The surface this binder covers is mostly helical, mixing greasy methionine and leucine side chains with small polar residues and aspartates, and bordered by strands and loops. It belongs to a dehydratase from Candidatus Lokiarchaeota, and the binder is a helical minibinder of 76 residues.

Target sequence: MDKEDLFFEDISTGMELPTSKRGPIVRQQLIDYASASGDYNKIHYDEGFAKIAKLPGCIAHGMLVMSIVGSHITDWAKGGVLKDFKIRFAGMTNENDTLMLKGKVLKKYSENGENLVEISVLSETQDERITTQGSAVIALKTK

Starting binder: GEERRERLIAAGRRQARRLGLSLSEEDIREIADAVLAAEGGDRSAALRRASEILRRNISPDSPHLVFFFAYEIMNQ

Modelled complex:
């Protein structure tokens, strides 16, 4: 049993996850995601093209941001297993934005022999623009 | 043996556990080897190859998990 693991007994409904900070989002991250996903839309790596498309510059893929939020969840829920993860893309993340990642425990319950925690998650930029909103379900161990 | 390769394999096992993925040891080793083969070279090719291997085991409805996994291994 890892002393740093998060256990079901440690969870209270309404508790907030620790806030974490990710970024700034750099061009290389956008290029890396394009390679991994196969989504080479030029708005993600060509500043001139993005500006012709009326964007302030290059923007992150929505699913890259979802991956960053996912990392926040799994870093918090040490020893747990991500069972479900859903987000809504509420706003664009620009190159050089930094994301503030937040969450809150909505409920805890047991189902089919698993101890489950449902959380809300939110990402917003340094200038407080909301970029994603969502929820996740994590299975946690008991002590 | 190669310490770097072993660290990448360990990271792959850890990520598979955290994400609830049923990756075989062979798949994890193949991802690690793709990452190693591209060190000092074409980073994009390594990410593409690792992603191809991962897509065999991840739902097309969850493409973010592919990048999440591959990128974490690349940056170990």
């Amino acid at each position: 049993m890892d002393k740093e693991d998060l256990f079901f007994e440690d969870i209270s409904t309404g508790m907030e996850l620790p806030t974490s900070k990710r970024g700034p989002i750099v061009r290389q991250q956008l290029i890396d995601y394009a390679s991994a996903s196969g989504d080479y839309n030029k708005i993600h790596y060509d500043e001139g093209f993005a500006k012709i498309a009326k964007l302030p510059g290059c923007i992150a893929h929505g699913m890259l941001v979802m991956s960053i939020v996912g990392s926040h969840i799994t870093d918090w829920a040490k020893g747990g297993v991500l069972k479900d993860f859903k987000i809504r893309f509420a706003g664009m993340t620009n190159e050089n934005d930094t994301l503030m990642l937040k969450g809150k425990v909505l409920k805890k319950y047991s189902e089919n022999g698993e101890n489950l925690v449902e959380i809300s998650v939110l990402s917003e930029t340094q200038d407080e623009r909301i970029t994603t909103q969502g929820s996740a379900v994590i299975a946690l161990k008991t002590k | 043996g190669e310490e770097r390769r072993e660290r990448l394999i360990a990271a792959g096992r850890r990520q598979a556990r955290r994400l609830g993925l049923s990756l075989s040891e062979e798949d994890i080793r193949e991802i690690a080897d793709a990452v190693l083969a591209a060190e000092g070279g074409d980073r994009s090719a390594a990410l593409r190859r690792a992603s191809e291997i991962l897509r065999r085991n991840i739902s097309p409805d969850s493409p973010h998990l592919v990048f999440f996994f591959a990128y974490e291994i690349m940056n170990q």

All structures and binding effects here are computed, and none is measured. Each mutant is compared with the best design so far, called the parent, and is dropped unless it is predicted to bind better. Mutations are always in the binder.

Q: Binder Gln15 has no steady contact, while His64 lies against target Met63 and Met66 and hydrogen-bonds through its backbone to target Ser67. Does Q15F+H64Q affect binding?

A: It seems to: predicted binding weakens, and the mutant finds no reliable placement. Glutamine may cover the methionines less well than a ring, though Phe15 could also be responsible.

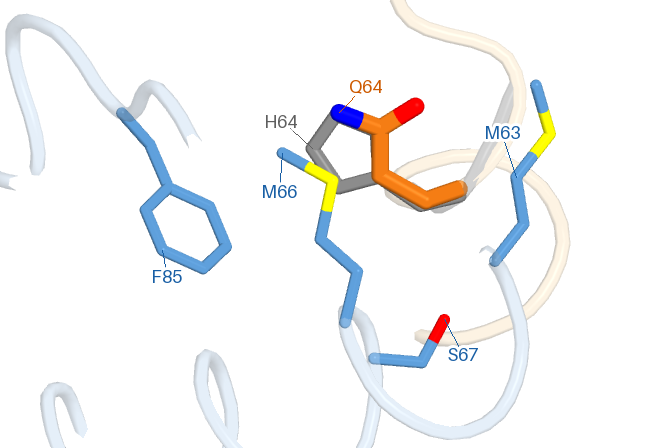
H64Q beside target Met63, Met66, Ser67 and Phe85, with the old side chain gray, the new one orange and target residues blue. Here and below, any dashes link polar atoms that lie close in one sampled model; the discussion ignores those that don't recur across predictions.

Q: Binder His64 covers the methionines, and Phe67 rests on target Asp32, Tyr33, Ala36 and Leu64. Does H64M+F67Y loosen the hold?

A: No, the predicted hold is about the same. Met64 lies against target Met63, Met66, Ser67 and Phe85, and Tyr67 keeps the old ring's neighbours. Both plausibly preserve the greasy contact.

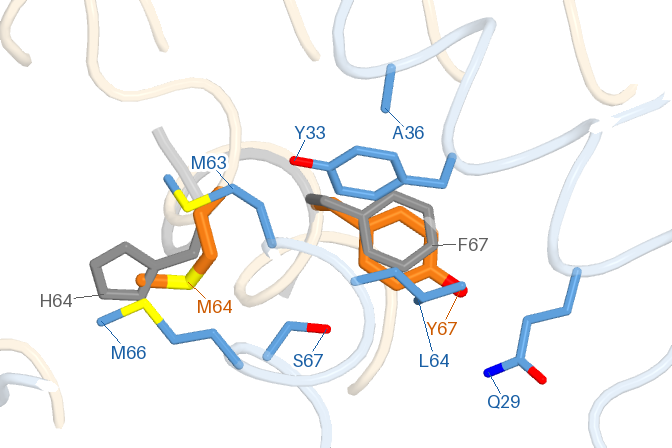
H64M+F67Y near target Tyr33, Ala36, Met63, Leu64 and Met66.

Q: Binder Ser44 hydrogen-bonds to target Ser35, and Arg48 leans on it. Leu47 and Phe67 both meet target Asp32. Does S44E+L47V+R48K+F67A help or hurt?

A: It hurts in the prediction, leaving the binder's position uncertain. Valine and alanine remove nonpolar surface, and Glu44 may bring negative charge near target Asp32.

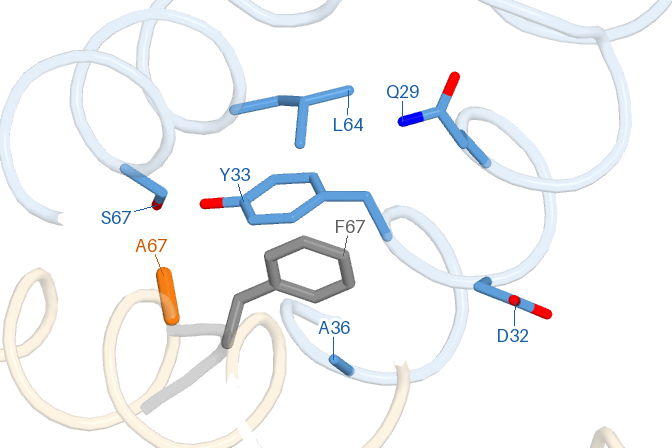
F67A near target Asp32, Tyr33, Ala36 and Leu64.

Q: Binder Arg43 forms a salt bridge with target Asp32, and Arg48 meets target Ser35. Val66 has no steady contact, and Glu72 grazes target Ser71. Is binding better after R43I+R48E+V66L+E72Q?

A: No, it is predicted to be far worse, with no dependable binding arrangement. Trading both arginines for neutral and acidic residues probably suits this aspartate poorly.

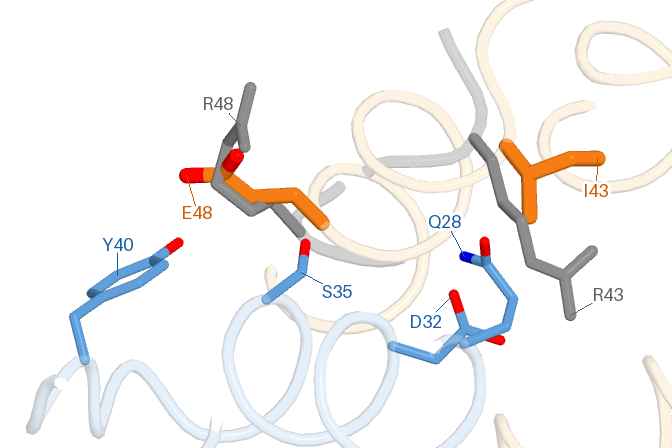
R43I+R48E near target Gln28, Asp32, Ser35 and Tyr40.

Q: Binder Arg18 lies on target Thr74, pairs with Asp75 and bonds backbone to backbone with Leu82. Binder Leu47 and Arg48 meet target Asp32 and Ser35, and Phe68 covers target Gly70 and Ser71. Does R18Q+L47N+R48N+F68Y change binding?

A: Apparently so: modelled binding weakens, and the placement is unreliable. Glutamine cannot form a salt bridge, and the added polar groups at 47 and 68 may be costly to bury.

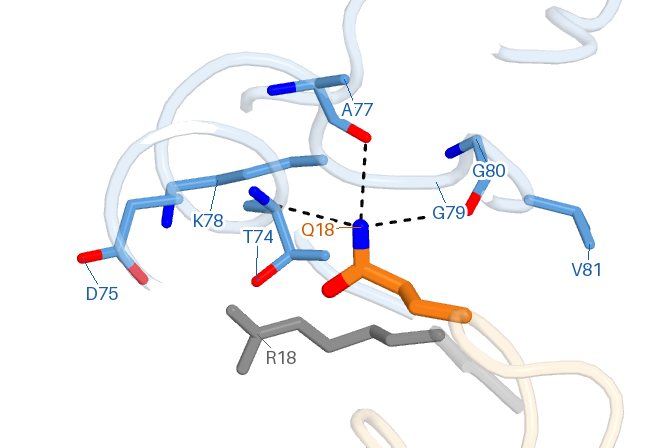
R18Q near target Thr74, Asp75 and Lys78.

Q: Binder Leu19 brushes target Leu82, Leu47 and Arg48 meet target Asp32 and Ser35, and His64 covers the methionines. Does L19V+L47S+R48M+H64Y reduce the hold?

A: Yes, the predicted hold is reduced, and no convincing complex emerges. Shortening both leucines may leave gaps, or tyrosine may be too large at 64.

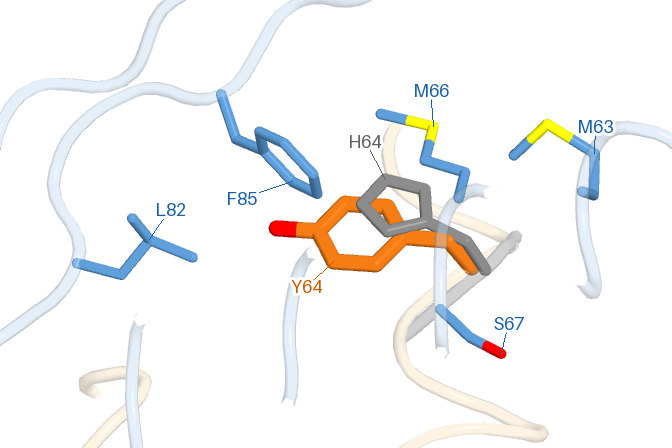
H64Y near target Met63, Met66 and Phe85.

Q: Binder Arg55 hydrogen-bonds to the backbone of target Ala36, and Phe68 covers target Gly70 and Ser71. Is R55M+F68N a help or a hindrance?

A: A large hindrance, as computed, with no trustworthy placement. Methionine's side chain cannot donate that hydrogen bond, and small, polar asparagine probably covers the target's glycine poorly.

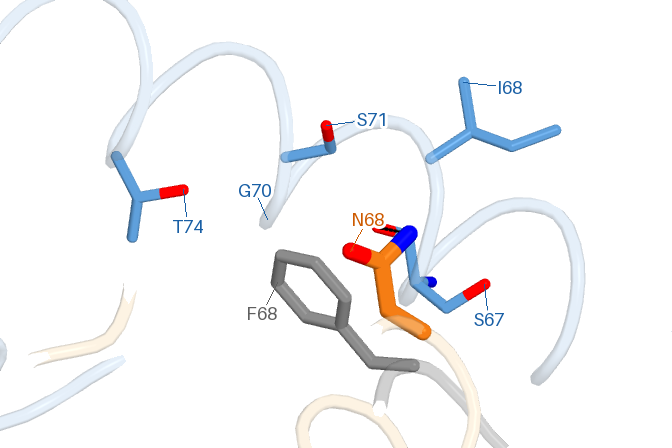
F68N near target Ser67, Gly70 and Ser71.

Q: Binder Arg43 pairs with target Asp32, and His64 lies on target Met63 and Met66. Does R43F+H64N bind better?

A: No, the prediction is much worse, and the binding position is unresolved. Phenylalanine offers the aspartate no opposite charge, while asparagine likely gives the methionines too little nonpolar surface.

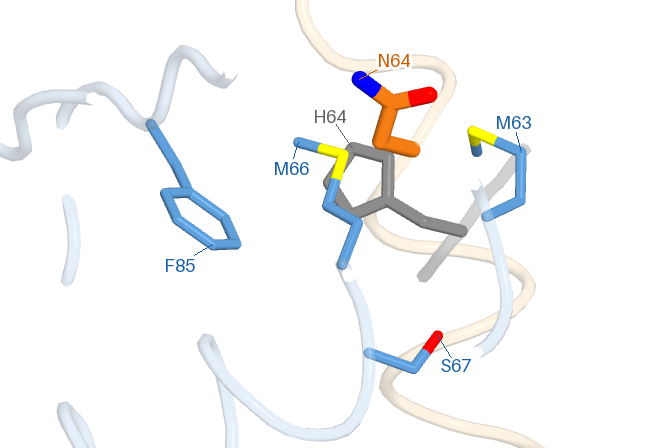
H64N near target Met63, Met66 and Phe85.

Q: Binder Phe67 rests on target Asp32, Tyr33, Ala36 and Leu64, and Phe68 on target Gly70 and Ser71. Does F67S+F68I affect binding?

A: It seems to: predicted binding improves greatly, and this becomes the parent. Binder Ser67 hydrogen-bonds to target Tyr33, and Ile68 fits against target Ser67, Gly70 and Phe85. Binder Gln15 and Arg18 also gain hydrogen bonds to target Thr74. Shedding the bulky rings may let the binder seat better, though the two effects cannot be separated.

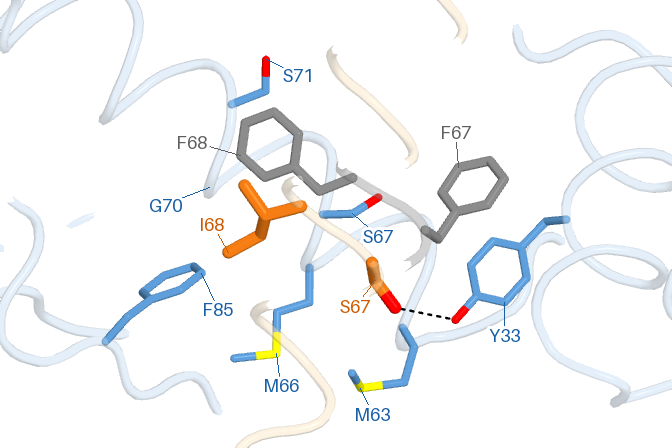
F67S+F68I near target Tyr33, Ser67, Gly70 and Phe85.

Q: Binder Arg43 still pairs with target Asp32, while Pro63 now only grazes target Met63. Does R43H+P63G weaken the grip?

A: Yes, the predicted grip is far weaker. His43 just brushes target Gln28 and Asp32, and Gly63 has no steady contact. Histidine is short and mostly uncharged, which likely explains the lost salt bridge, and glycine may loosen its helix.

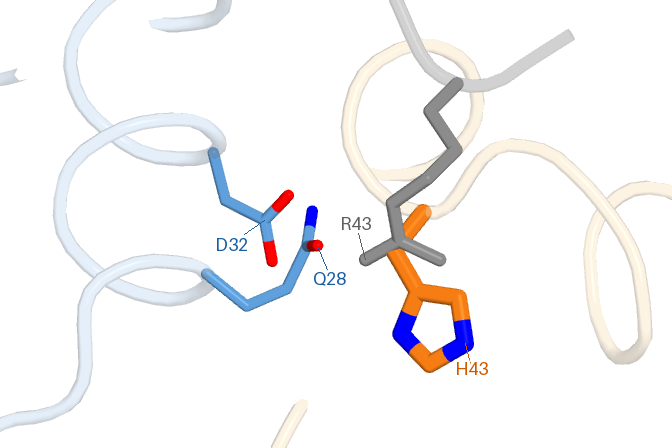
R43H near target Gln28 and Asp32.

Q: Binder Ser67 hydrogen-bonds to target Tyr33. Binder Glu72 does so to target Ser71, close to the like charge of Asp75. Does S67V+E72D help or hurt?

A: It hurts badly in the model. Val67 touches target Tyr33 and Ser67 but has no hydroxyl to bond with, and Asp72 loses the bond to target Ser71 while staying near Asp75. Either loss could matter.

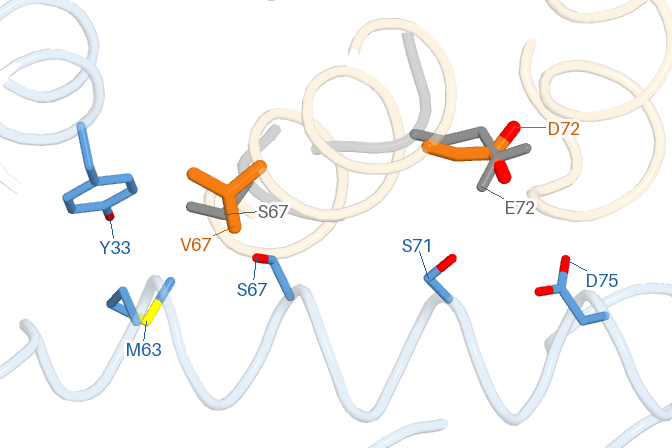
S67V+E72D near target Tyr33, Ser67, Ser71 and Asp75.

Q: Binder Arg18 engages target Thr74, Asp75 and Leu82, while Arg55 now only skims target Ala36 and Ser37. Is binding better after R18Y+R55Q?

A: No, it is expected to be far worse. Tyr18 lies on target Thr74 and Lys78 and keeps the backbone bond to Leu82, but the salt bridge and the hydrogen bond to Thr74 vanish. Gln55 has no steady contact. A ring seems a poor substitute for charge here.

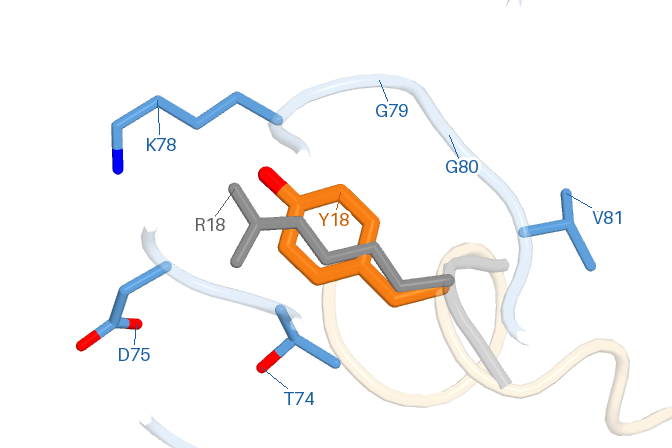
R18Y near target Thr74, Asp75 and Lys78.

Q: Binder Gln15 bonds to target Thr74, Leu19 rests on target Leu82, Arg43 pairs with target Asp32, and Glu72 bonds to target Ser71. Does Q15A+L19A+R43H+E72A alter binding?

A: It appears to: predicted binding falls sharply, with no credible placement. The alanines probably strip away polar and greasy contacts alike, and Arg43 is gone again.

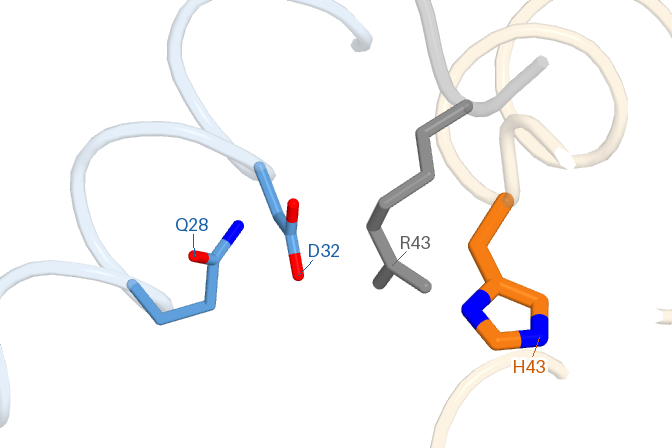
R43H near target Gln28 and Asp32.

Q: Binder Arg18 engages target Thr74, Asp75 and Leu82, and Ser51 bonds to target Ala36's backbone. Arg48 skims target Ser35 and Tyr40, and Arg55 skims target Ala36 and Ser37. Does R18K+R48D+S51H+R55Q reduce the hold?

A: Yes, the computed hold drops greatly. Lys18 keeps the salt bridge and backbone bond but leaves target Thr74, and Gln55 loses touch. Asp48 bonds to target Tyr40, and His51 to the backbone of target Ala36 and Ser37. These gains evidently fall short, perhaps because Thr74 favors arginine's broad tip.

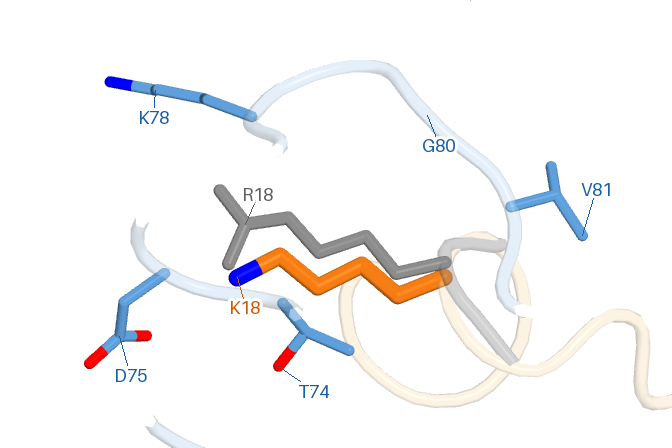
R18K near target Thr74, Asp75 and Lys78.

Q: Binder Ser51 sits on target Ala36 and bonds to its backbone, and Glu72 bonds to target Ser71 near Asp75. Does S51G+E72D help or hurt?

A: It helps in the prediction and becomes the parent. Gly51 only grazes target Ala36, Asp72 keeps the bond to target Ser71, and binder Arg18 loses its salt bridge. These contacts do not explain the gain. Since Asp72 is tolerated here, valine becomes the likelier culprit in S67V+E72D.

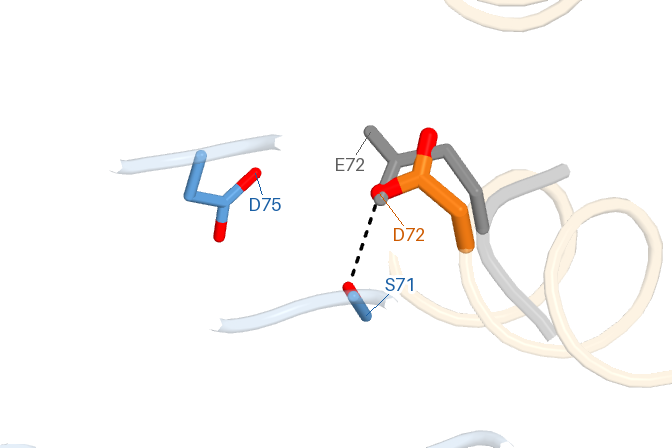
E72D near target Ser71 and Asp75.

Q: Binder Arg17 brushes target Gly80 and Val81, and Asn75 brushes target Gln29. Is binding better after R17N+N75H?

A: No, predicted binding is essentially unchanged. Asn17 remains marginal, and His75 hydrogen-bonds to target Gln29. A bond at the rim may add little because water competes for it.

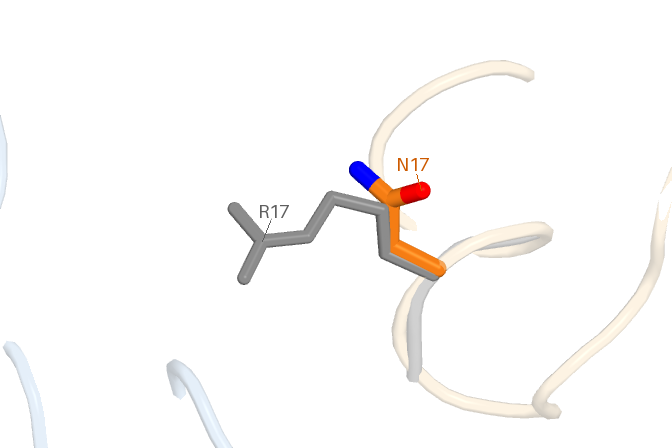
R17N, with no target residue close enough to be drawn.

Q: Binder Gln15 bonds to target Thr74, Arg48 skims target Ser35 and Tyr40, and Glu30 and Ala70 have no steady contact. Does Q15R+E30A+R48Q+A70I affect binding?

A: It seems to: predicted binding improves, and all four mutations are kept. Arg15 forms a salt bridge with target Asp75, and binder Arg18 regains its own. Gln48 lies on target Ser35 and bonds to Tyr40, Ile70 reaches target Ala36, and Ala30 stays out of contact. Better charge pairing and fuller packing may both contribute.

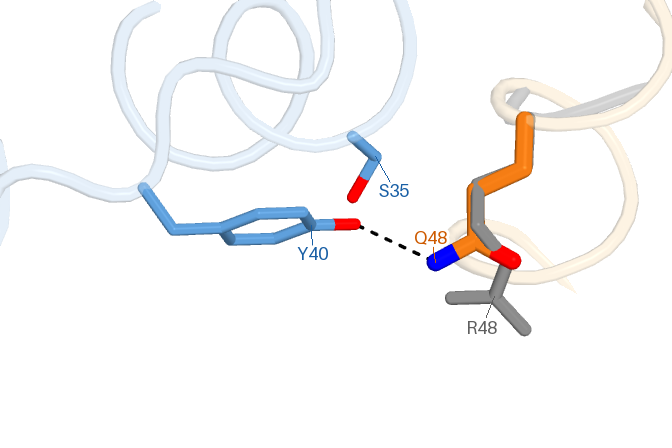
R48Q near target Ser35 and Tyr40.

The best design overall carries Q15R+E30A+R48Q+S51G+F67S+F68I+A70I+E72D. It is predicted to bind far better than the start, with a confidently modelled interface.

Final binder: GEERRERLIAAGRRRARRLGLSLSEEDIRAIADAVLAAEGGDRSAALQRAGEILRRNISPDSPHLVSIFIYDIMNQ

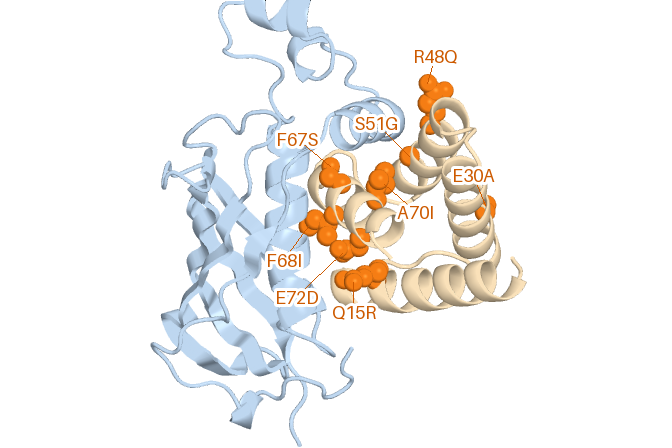
The whole final complex, with the target pale blue, the binder pale orange and side chains that differ from the start as orange spheres.

The predictions favor positive charge facing the target's aspartates: binder Arg43 at Asp32, and Arg15 and Arg18 at Asp75. Between them they favor moderate nonpolar side chains, with binder Leu47 and Ile70 at target Ala36, Ile68 over target Gly70 and Phe85, and Leu19 on target Leu82. Histidine, or possibly methionine, suits binder position 64 against target Met66.

The favored hydrogen bonds join binder Ser67 to target Tyr33, Ser44 to target Ser35, Gln48 to target Tyr40, and Arg55 to the target backbone at Ala36 and Ser37. Binder Tyr71 and Asp72 both rest on target Ser71.

The predictions argue against replacing Arg18, Arg43 or Arg55, shrinking Leu47, keeping phenylalanines at both 67 and 68, or placing valine at 67 or asparagine at 64 or 68. Every mutation came with others, so each single-position preference remains an inference.